# Fitting a nanobody to a helical surface of bacterial adenylosuccinate lyase

A protein surface that mixes aromatic rings with charged and polar side chains poses a chemical problem. The rings are best buried under nonpolar groups, yet any polar group buried with them loses its water and needs a replacement partner. The site considered here, on bacterial adenylosuccinate lyase, is such a surface, with tryptophan, phenylalanine and tyrosine set among arginine, histidine and glutamine on helices and adjoining loops. The binder is a nanobody of 117 residues. All complexes are computed models, and every binding outcome is a prediction drawn from them rather than a measurement.

Target sequence: MLHRHLNHQRYTLAAIDDAIARGRWGDWAELRQAALSDPVLLDKIERVCQARTADPYAQRYHFWRHYAQQHRASA

Starting nanobody: QVQLQESGGGLVEAGGSLRLSCLGSGLTGGFFWMGWFRQAPGKEREFVASIDLDTGSTNYADSVKGRFTISRDNAKNTVYLQMSSLKPEDTAVYYCAGLDRGLNNVWGQGTQVTVSS

Predicted complex (target, then binder):
């Protein structure tokens, strides 16, 4: 899992993809907390997810796309 | 083990309405996200609608927005898709999907919806 890469502005698109696709609940909690204070991260999350929404196993990406859209709208 | 079971599919005339149901069973921990996908013959499976089961927030594909409504019965671990103003292009197998608190991706077997002109 991406322990040290979850700090500051170190979420790359690849790190976000890995956290969504292979992360556990704790990794998801860390991503949610980082996104609350960083609208750039919300944009990155949405970009990762929109490339994956046709995937038959895409439940994780649809959850995170919706999360990003909702938090941008309620800012 | 953990299962989602769809029901309510069938044949309906264009302009008509149909309600799909998805029942979860065999669960420990419950779902926090449920949704509907569909797959027409020769096409890739596509997202239709979803609901966050903790907040009640819903999301829809642009092609169904304003015509389809997703809802939940909190007591029954059941999600509904109310489809209105149906078009022939809505013809597909509709799959219920879930994401449980263990982050398991769960799929139902699918239910056929056919919209005739």
């Amino acid at each position: 899992m991406l322990h040290r890469h979850l700090n500051h502005q170190r979420y790359t698109l690849a790190a976000i993809d890995d956290a969504i696709a292979r992360g556990r609940w704790g990794d998801w909690a860390e991503l949610r907390q980082a996104a609350l204070s960083d609208p750039v991260l919300l944009d990155k999350i949405e970009r990762v997810c929109q490339a994956r929404t046709a995937d038959p196993y895409a439940q994780r990406y649809h959850f995170w796309r919706h999360y990003a859209q909702q938090h941008r709208a309620s800012a | 083990q953990v299962q989602l079971q769809e029901s309510g599919g069938g044949l309906v005339e264009a302009g008509g309405s149909l309600r799909l149901s998805c029942l979860g069973s065999g669960l420990t921990g419950g779902f926090f996200w449920m949704g509907w996908f569909r797959q027409a013959p020769g096409k890739e499976r596509e997202f239709v609608a979803s609901i966050d089961l903790d907040t009640g927030s819903t999301n829809y594909a642009d092609s169904v927005k304003g015509r389809f409504t997703i809802s939940r019965d909190n007591a029954k671990n059941t999600v509904y898709l109310q489809m209105s103003s149906l078009k022939p292009e809505d013809t597909a197998v509709y799959y219920c999907a879930g994401l449980d608190r263990g982050l398991n991706n769960v799929w139902g077997q699918g239910t056929q919806v056919t919209v005739s002109s």

Numbering is sequential along each chain and follows no antibody scheme. Mutations are always in the nanobody, and each mutant is compared with its parent, the best design up to that point.

In the starting model, F32 and W33 of CDR1 and L99 and L103 of CDR3 together cover target W25, W28 and F63. CDR2 reaches target H66 and Q70, while framework residues lie against target P56, Y57, Q59 and H62.

## W33L/V106N

W33 in CDR1 rests against target Q59 and F63, and V106 in CDR3 hydrogen-bonds through its backbone to target Q59. The mutant is predicted to weaken binding greatly, and no reliable complex emerges. Leucine probably cannot replace the broad face of the indole ring. Asparagine retains the backbone groups of valine, but it could alter the loop's shape and so share the blame.

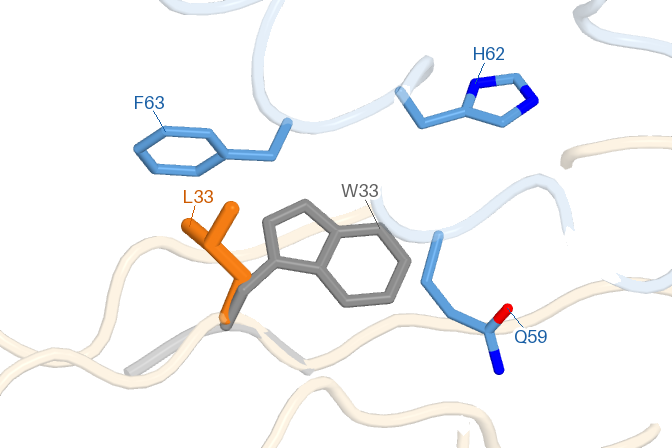
W33L near target Q59, H62 and F63, with the mutant laid onto the parent's pose; the old side chain is gray, the new one orange and the target's residues blue. These views use one predicted model apiece and draw its polar contacts as dashes; the description keeps to bonds found in a majority of the models.

## D52E/A97G

D52 in CDR2 only grazes target F63, while A97 in CDR3 contacts target Q59. Predicted binding is essentially unchanged, and the parent is kept. E52 brushes target H66 and Q70, G97 retains only a faint contact with Q59, and nanobody W107 loses target P56. Neither original side chain seems to contribute much in this pose.

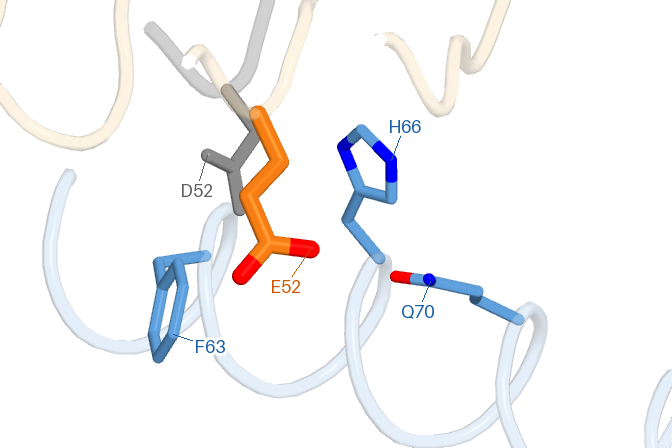
D52E with target F63, H66 and Q70.

## S57R/R101E

S57 in CDR2 hydrogen-bonds to target H66 and Q70, and R101 in CDR3 lies at the fringe of target W25. This mutant scores far above its parent and replaces it.

R57 reaches target H71, lying against it and forming a hydrogen bond, while E101 remains marginal to W25. The whole pose also shifts. Nanobody F32 leaves target F63 for A29 and R32, W33 exchanges target Q59 for W28, and L103 loses its side-chain contact with target R60. The long arginine may anchor this new position, and the charge reversal at 101 may ease the approach to an arginine-bearing surface. Their contributions cannot be separated.

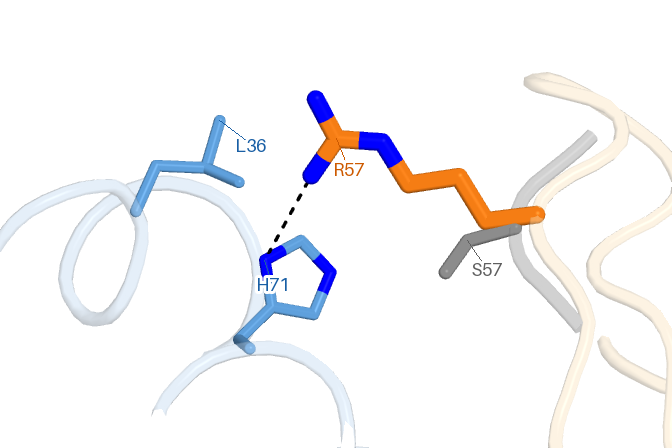
S57R with target L36 and H71, the parent laid onto the mutant's pose.

## L103F/N105S

Both positions are in CDR3. L103 nestles against target R24, W25 and W28, with a backbone hydrogen bond to R60. N105 contacts target Q59 and hydrogen-bonds to the backbone of Y57. The pair is computed to be highly unfavorable, leaving the nanobody without a dependable pose. A rigid phenyl ring may not fit where leucine does, and serine may be too short to keep the asparagine's hydrogen bond.

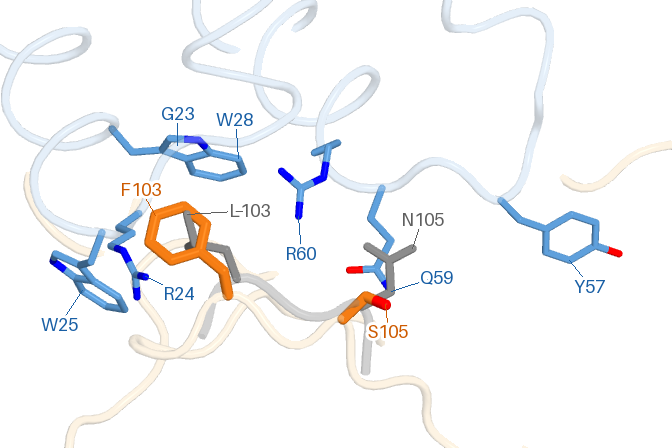
L103F/N105S among target R24, W25, W28, Y57, Q59 and R60, with the mutant laid onto the parent's pose.

## W33I/S50V

W33 now sits among four target aromatics, W28, F63, W64 and Y67, and S50 in CDR2 touches target F63. These mutations are predicted to diminish binding sharply, and the model settles on no clear arrangement. As with leucine earlier, a smaller aliphatic residue at 33 probably leaves much of the aromatic surface uncovered. The branched valine at 50 could add to the loss.

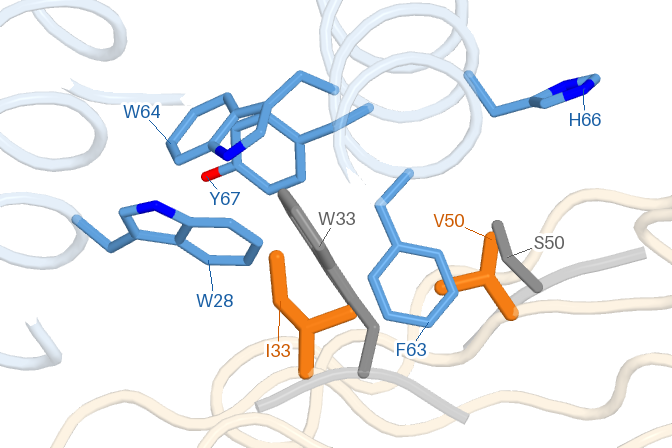
W33I/S50V with target W28, F63, W64, H66 and Y67.

## L53I/N105D

L53 in CDR2 has no persistent target contact, whereas N105 engages target Q59 and the backbone of Y57. The mutant is predicted to strengthen binding and becomes the parent. I53 also stays clear of the target. D105 gives up the bond to Y57, keeps its contact with Q59 and forms a salt bridge with target R60. Adding a charge with almost no change in size is the likeliest source of the gain, although an indirect effect of I53 is possible.

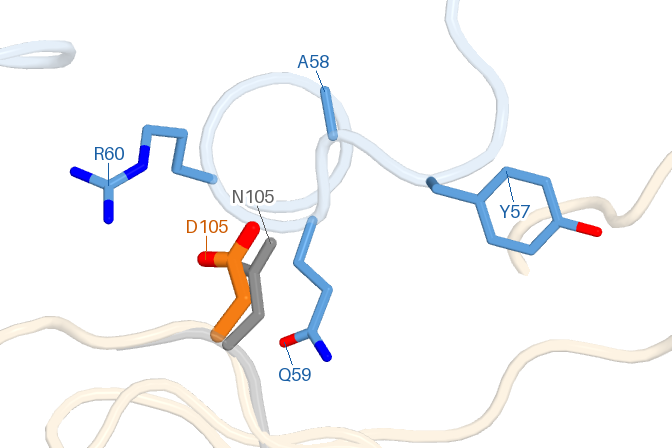
N105D with target Y57, A58, Q59 and R60.

## W33G/D52G

W33 occupies the target's aromatic cluster, and D52, in the current pose, lies against target R32 and forms a salt bridge with it. The double glycine mutant scores far below the parent and cannot be placed with confidence. It removes a large nonpolar surface and a charge pair at once, and it may also loosen both loops.

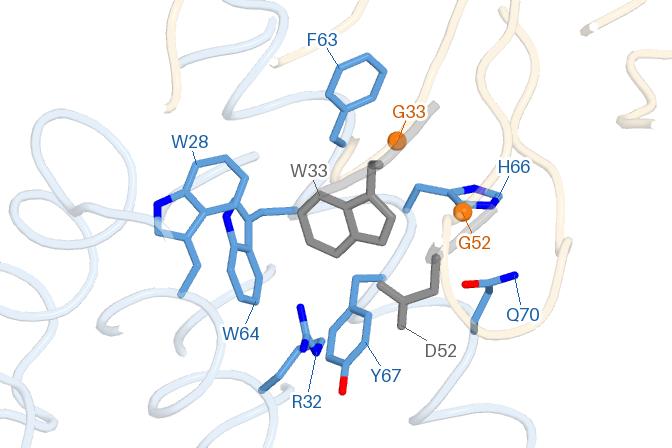
W33G/D52G with target W28, R32, F63, W64, Y67 and Q70.

## F31M/L103I

F31 in CDR1 skims target W25, while L103 contacts target R24, W25 and W28 and bonds through its backbone to R60. The computed effect is unfavorable. M31 remains peripheral, I103 holds no lasting contact, and nanobody W33 loses target W28. New contacts, from nanobody E101 to target R24 and W25 and from the backbone of nanobody Y60 to target Q70, do not compensate. Isoleucine branches closer to the backbone than leucine and may seat less readily here, though F31M could also matter.

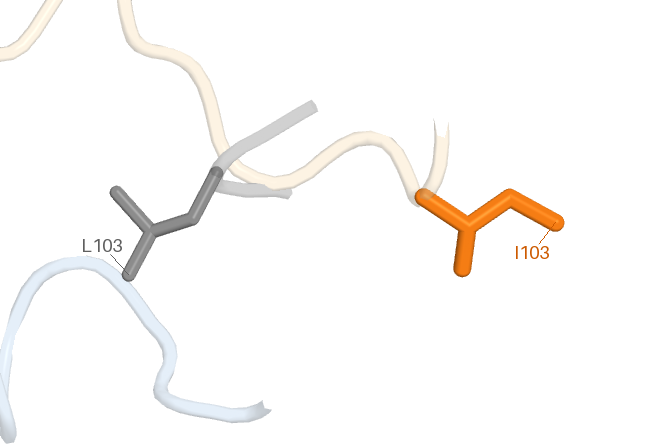
L103I, with the parent laid onto the mutant's pose and no target residues drawn.

## G30R/D54E

G30 in CDR1 is at the edge of target W25, and D54 in CDR2 makes a second salt bridge to target R32. The mutant scores about level with the parent and is not carried forward. R30 gains contact with W25 and E54 preserves the salt bridge, while nanobody A97 loses target F63. Position 54 appears to accept either acid, and the added contact at 30 brings no evident net benefit.

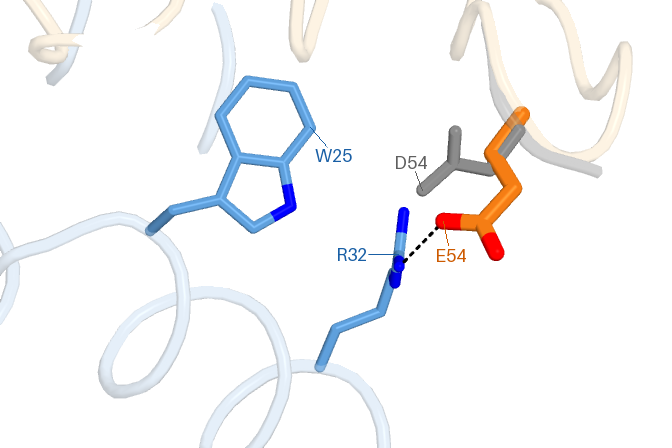
D54E with target W25 and R32.

## D52N/D105N

D52 pairs with target R32, and D105 pairs with target R60 while touching Q59. Replacing both acids with amides is predicted to weaken binding severely.

Both salt bridges disappear. N52 only brushes target F63, although N105 still contacts target Y57, Q59 and R60. Nanobody F32 also loses target A29, and W33 loses target W64 and Y67. Since asparagine nearly matches aspartate in size, charge is the probable cause. The loss exceeds the gain seen when D105 was introduced, which suggests that D52 matters too.

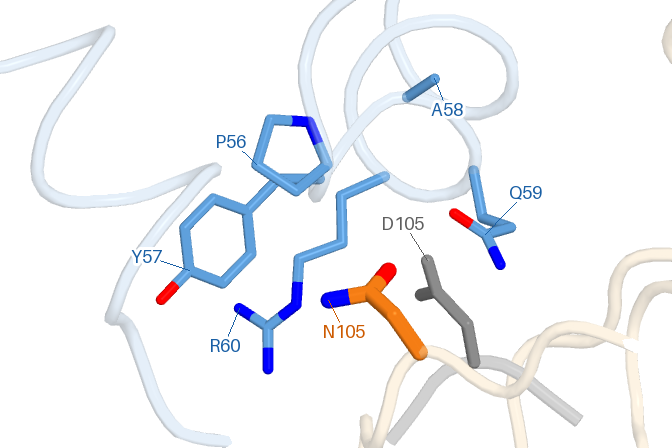
D105N with target P56, Y57, Q59 and R60.

## G98Y/L103K

G98 in CDR3 makes a backbone hydrogen bond to target Q59, and L103 lies against target R24, W25 and W28. Predicted binding is greatly diminished, with no trustworthy pose. Tyrosine adds a large ring where there was no side chain, and lysine brings positive charge close to target R24 and R60. Either could disrupt the seating of CDR3.

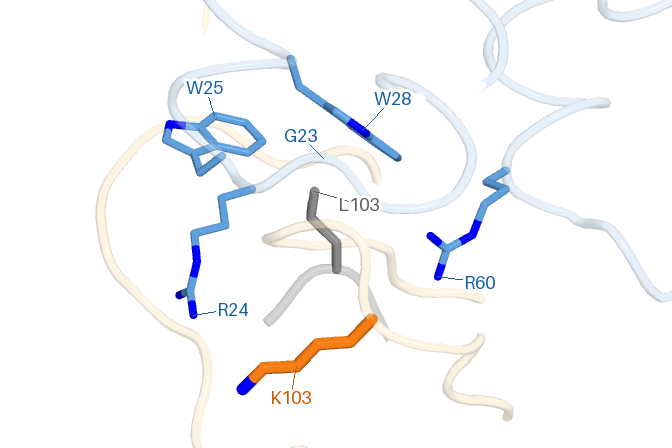
L103K with target G23, R24, W25, W28 and R60.

## L99W/D100I

In CDR3, L99 fits among target W28, Q59, R60 and F63, and D100 has only a glancing contact with target W25. The combination is computed to be strongly unfavorable, and the complex is no longer well defined. Tryptophan is probably too large for the space at 99. D100I also removes a negative charge and may reshape the loop.

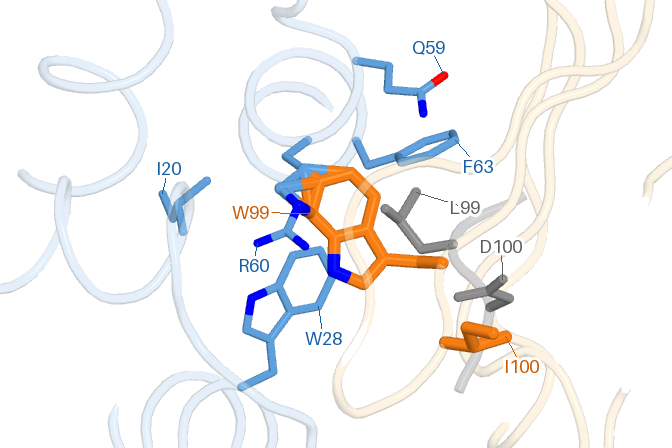
L99W/D100I with target I20, W28, Q59, R60 and F63.

## R57K/L103E

R57 leans on target H71, and L103 covers target R24, W25 and W28. The mutant scores below the parent. K57 scarcely reaches H71, E103 makes no stable contact, and nanobody W33 loses target W28, although E101 gains contact with target W25. Lysine lacks arginine's flat guanidinium group, which may suit the histidine ring. Glutamate at 103 finds no salt bridge despite the nearby arginines, suggesting that this position calls for a nonpolar fit.

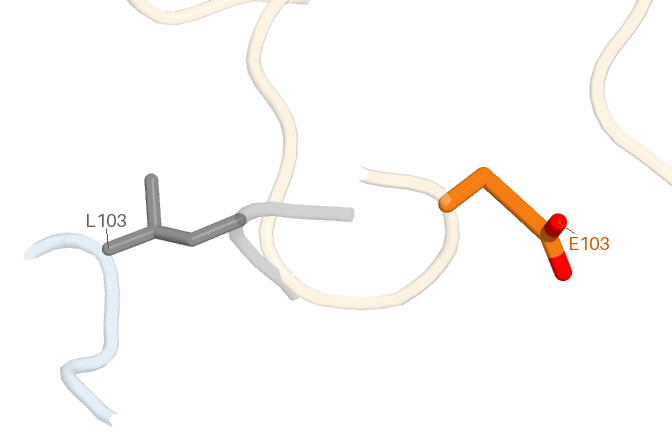
L103E, with the parent laid onto the mutant's pose and no target residues drawn.

## S50M/L99I

S50 touches target F63, and L99 contacts target W28, Q59, R60 and F63. Together these mutations are predicted to boost binding, and the mutant becomes the parent.

M50 lies against F63, while I99 keeps W28, R60 and F63 but releases Q59. Nanobody W33 gains target R32, D105 adds close contact to its salt bridge with target R60, and G98 loses its bond to target Q59. A flexible, nonpolar methionine may cover the phenyl ring better than serine, without the branching of the valine tried earlier. Isoleucine may refine the neighboring fit, and neither mutation can be credited alone.

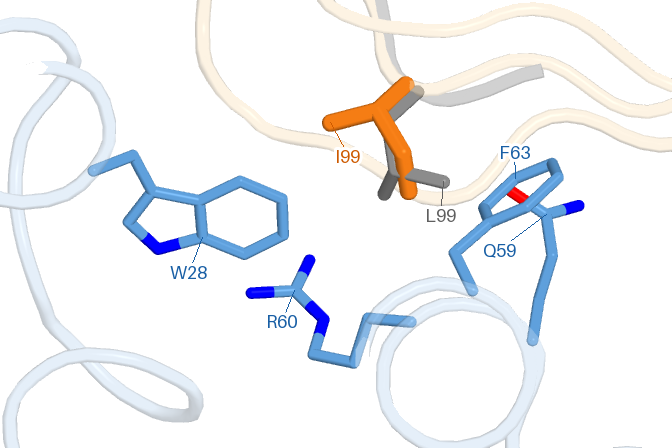
L99I with target W28, Q59, R60 and F63.

## D52L/L103I

D52 holds its salt bridge to target R32, and L103 its contacts with target R24, W25, W28 and R60. A large weakening of binding is predicted.

L52 meets target Y67 instead of R32. Nanobody W33 also loses R32, E44 loses target P56 and A97 loses target Q59, although G98 and I99 regain Q59. This time I103 keeps all of leucine's contacts, so isoleucine can occupy the position. The missing charge at 52 is therefore the more likely cause, consistent with the asparagine and glycine mutants.

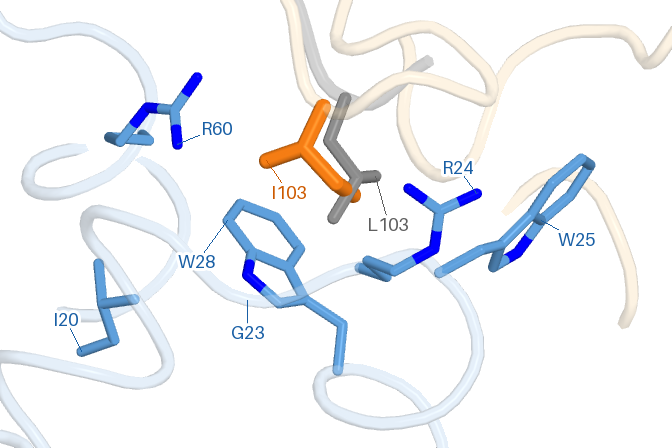
L103I with target R24, W25, W28 and R60.

## G35T/D105L

G35 in CDR1 lies just within reach of target F63, and D105 contacts target Q59 and forms a salt bridge with R60. This mutant scores far below its parent and yields no credible complex. Leucine cannot pair with the arginine, and threonine may crowd the space beside F63 or disturb the nanobody's own fold.

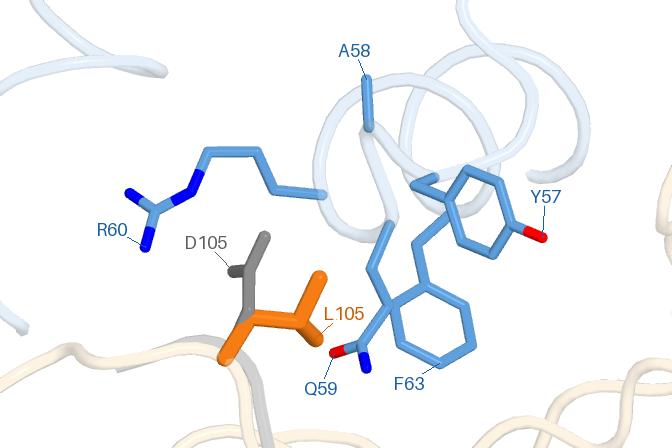
D105L with target Y57, Q59, R60 and F63, the mutant laid onto the parent's pose.

## The resulting design

The best design overall is S50M/L53I/S57R/L99I/R101E/N105D. It scores far above the starting nanobody, and its interface is modeled with confidence.

Final sequence: QVQLQESGGGLVEAGGSLRLSCLGSGLTGGFFWMGWFRQAPGKEREFVAMIDIDTGRTNYADSVKGRFTISRDNAKNTVYLQMSSLKPEDTAVYYCAGIDEGLNDVWGQGTQVTVSS

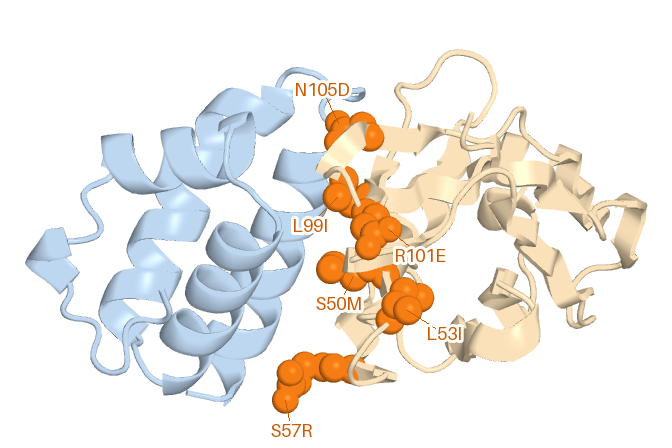
The whole final complex, with the target pale blue, the nanobody pale orange and the side chains that differ from the start as orange spheres.

## What the target asks of a binder

The predictions favor a nonpolar center flanked by acids, though each preference is inferred from paired mutations. Nanobody W33 covers target W28, F63, W64 and Y67, with F32 beside it on target W25 and W28. Medium-sized nonpolar side chains complete the center: methionine at 50, isoleucine at 99 and leucine at 103. Framework F37, F47 and W107 extend the interface over target Y57, Q59, H62, F63 and H66.

Around this center, the models favor aspartate at 52 and either acid at 54 for target R32, and aspartate at 105 for target R60. Arginine at 57, introduced together with glutamate at 101, reaches target L36 and H71.

The changes to avoid, on these predictions, are shrinking W33, neutralizing D52 or D105, placing large rings at 98, 99 or 103, and putting either charge at 103. Glycine is also the safer choice at 35.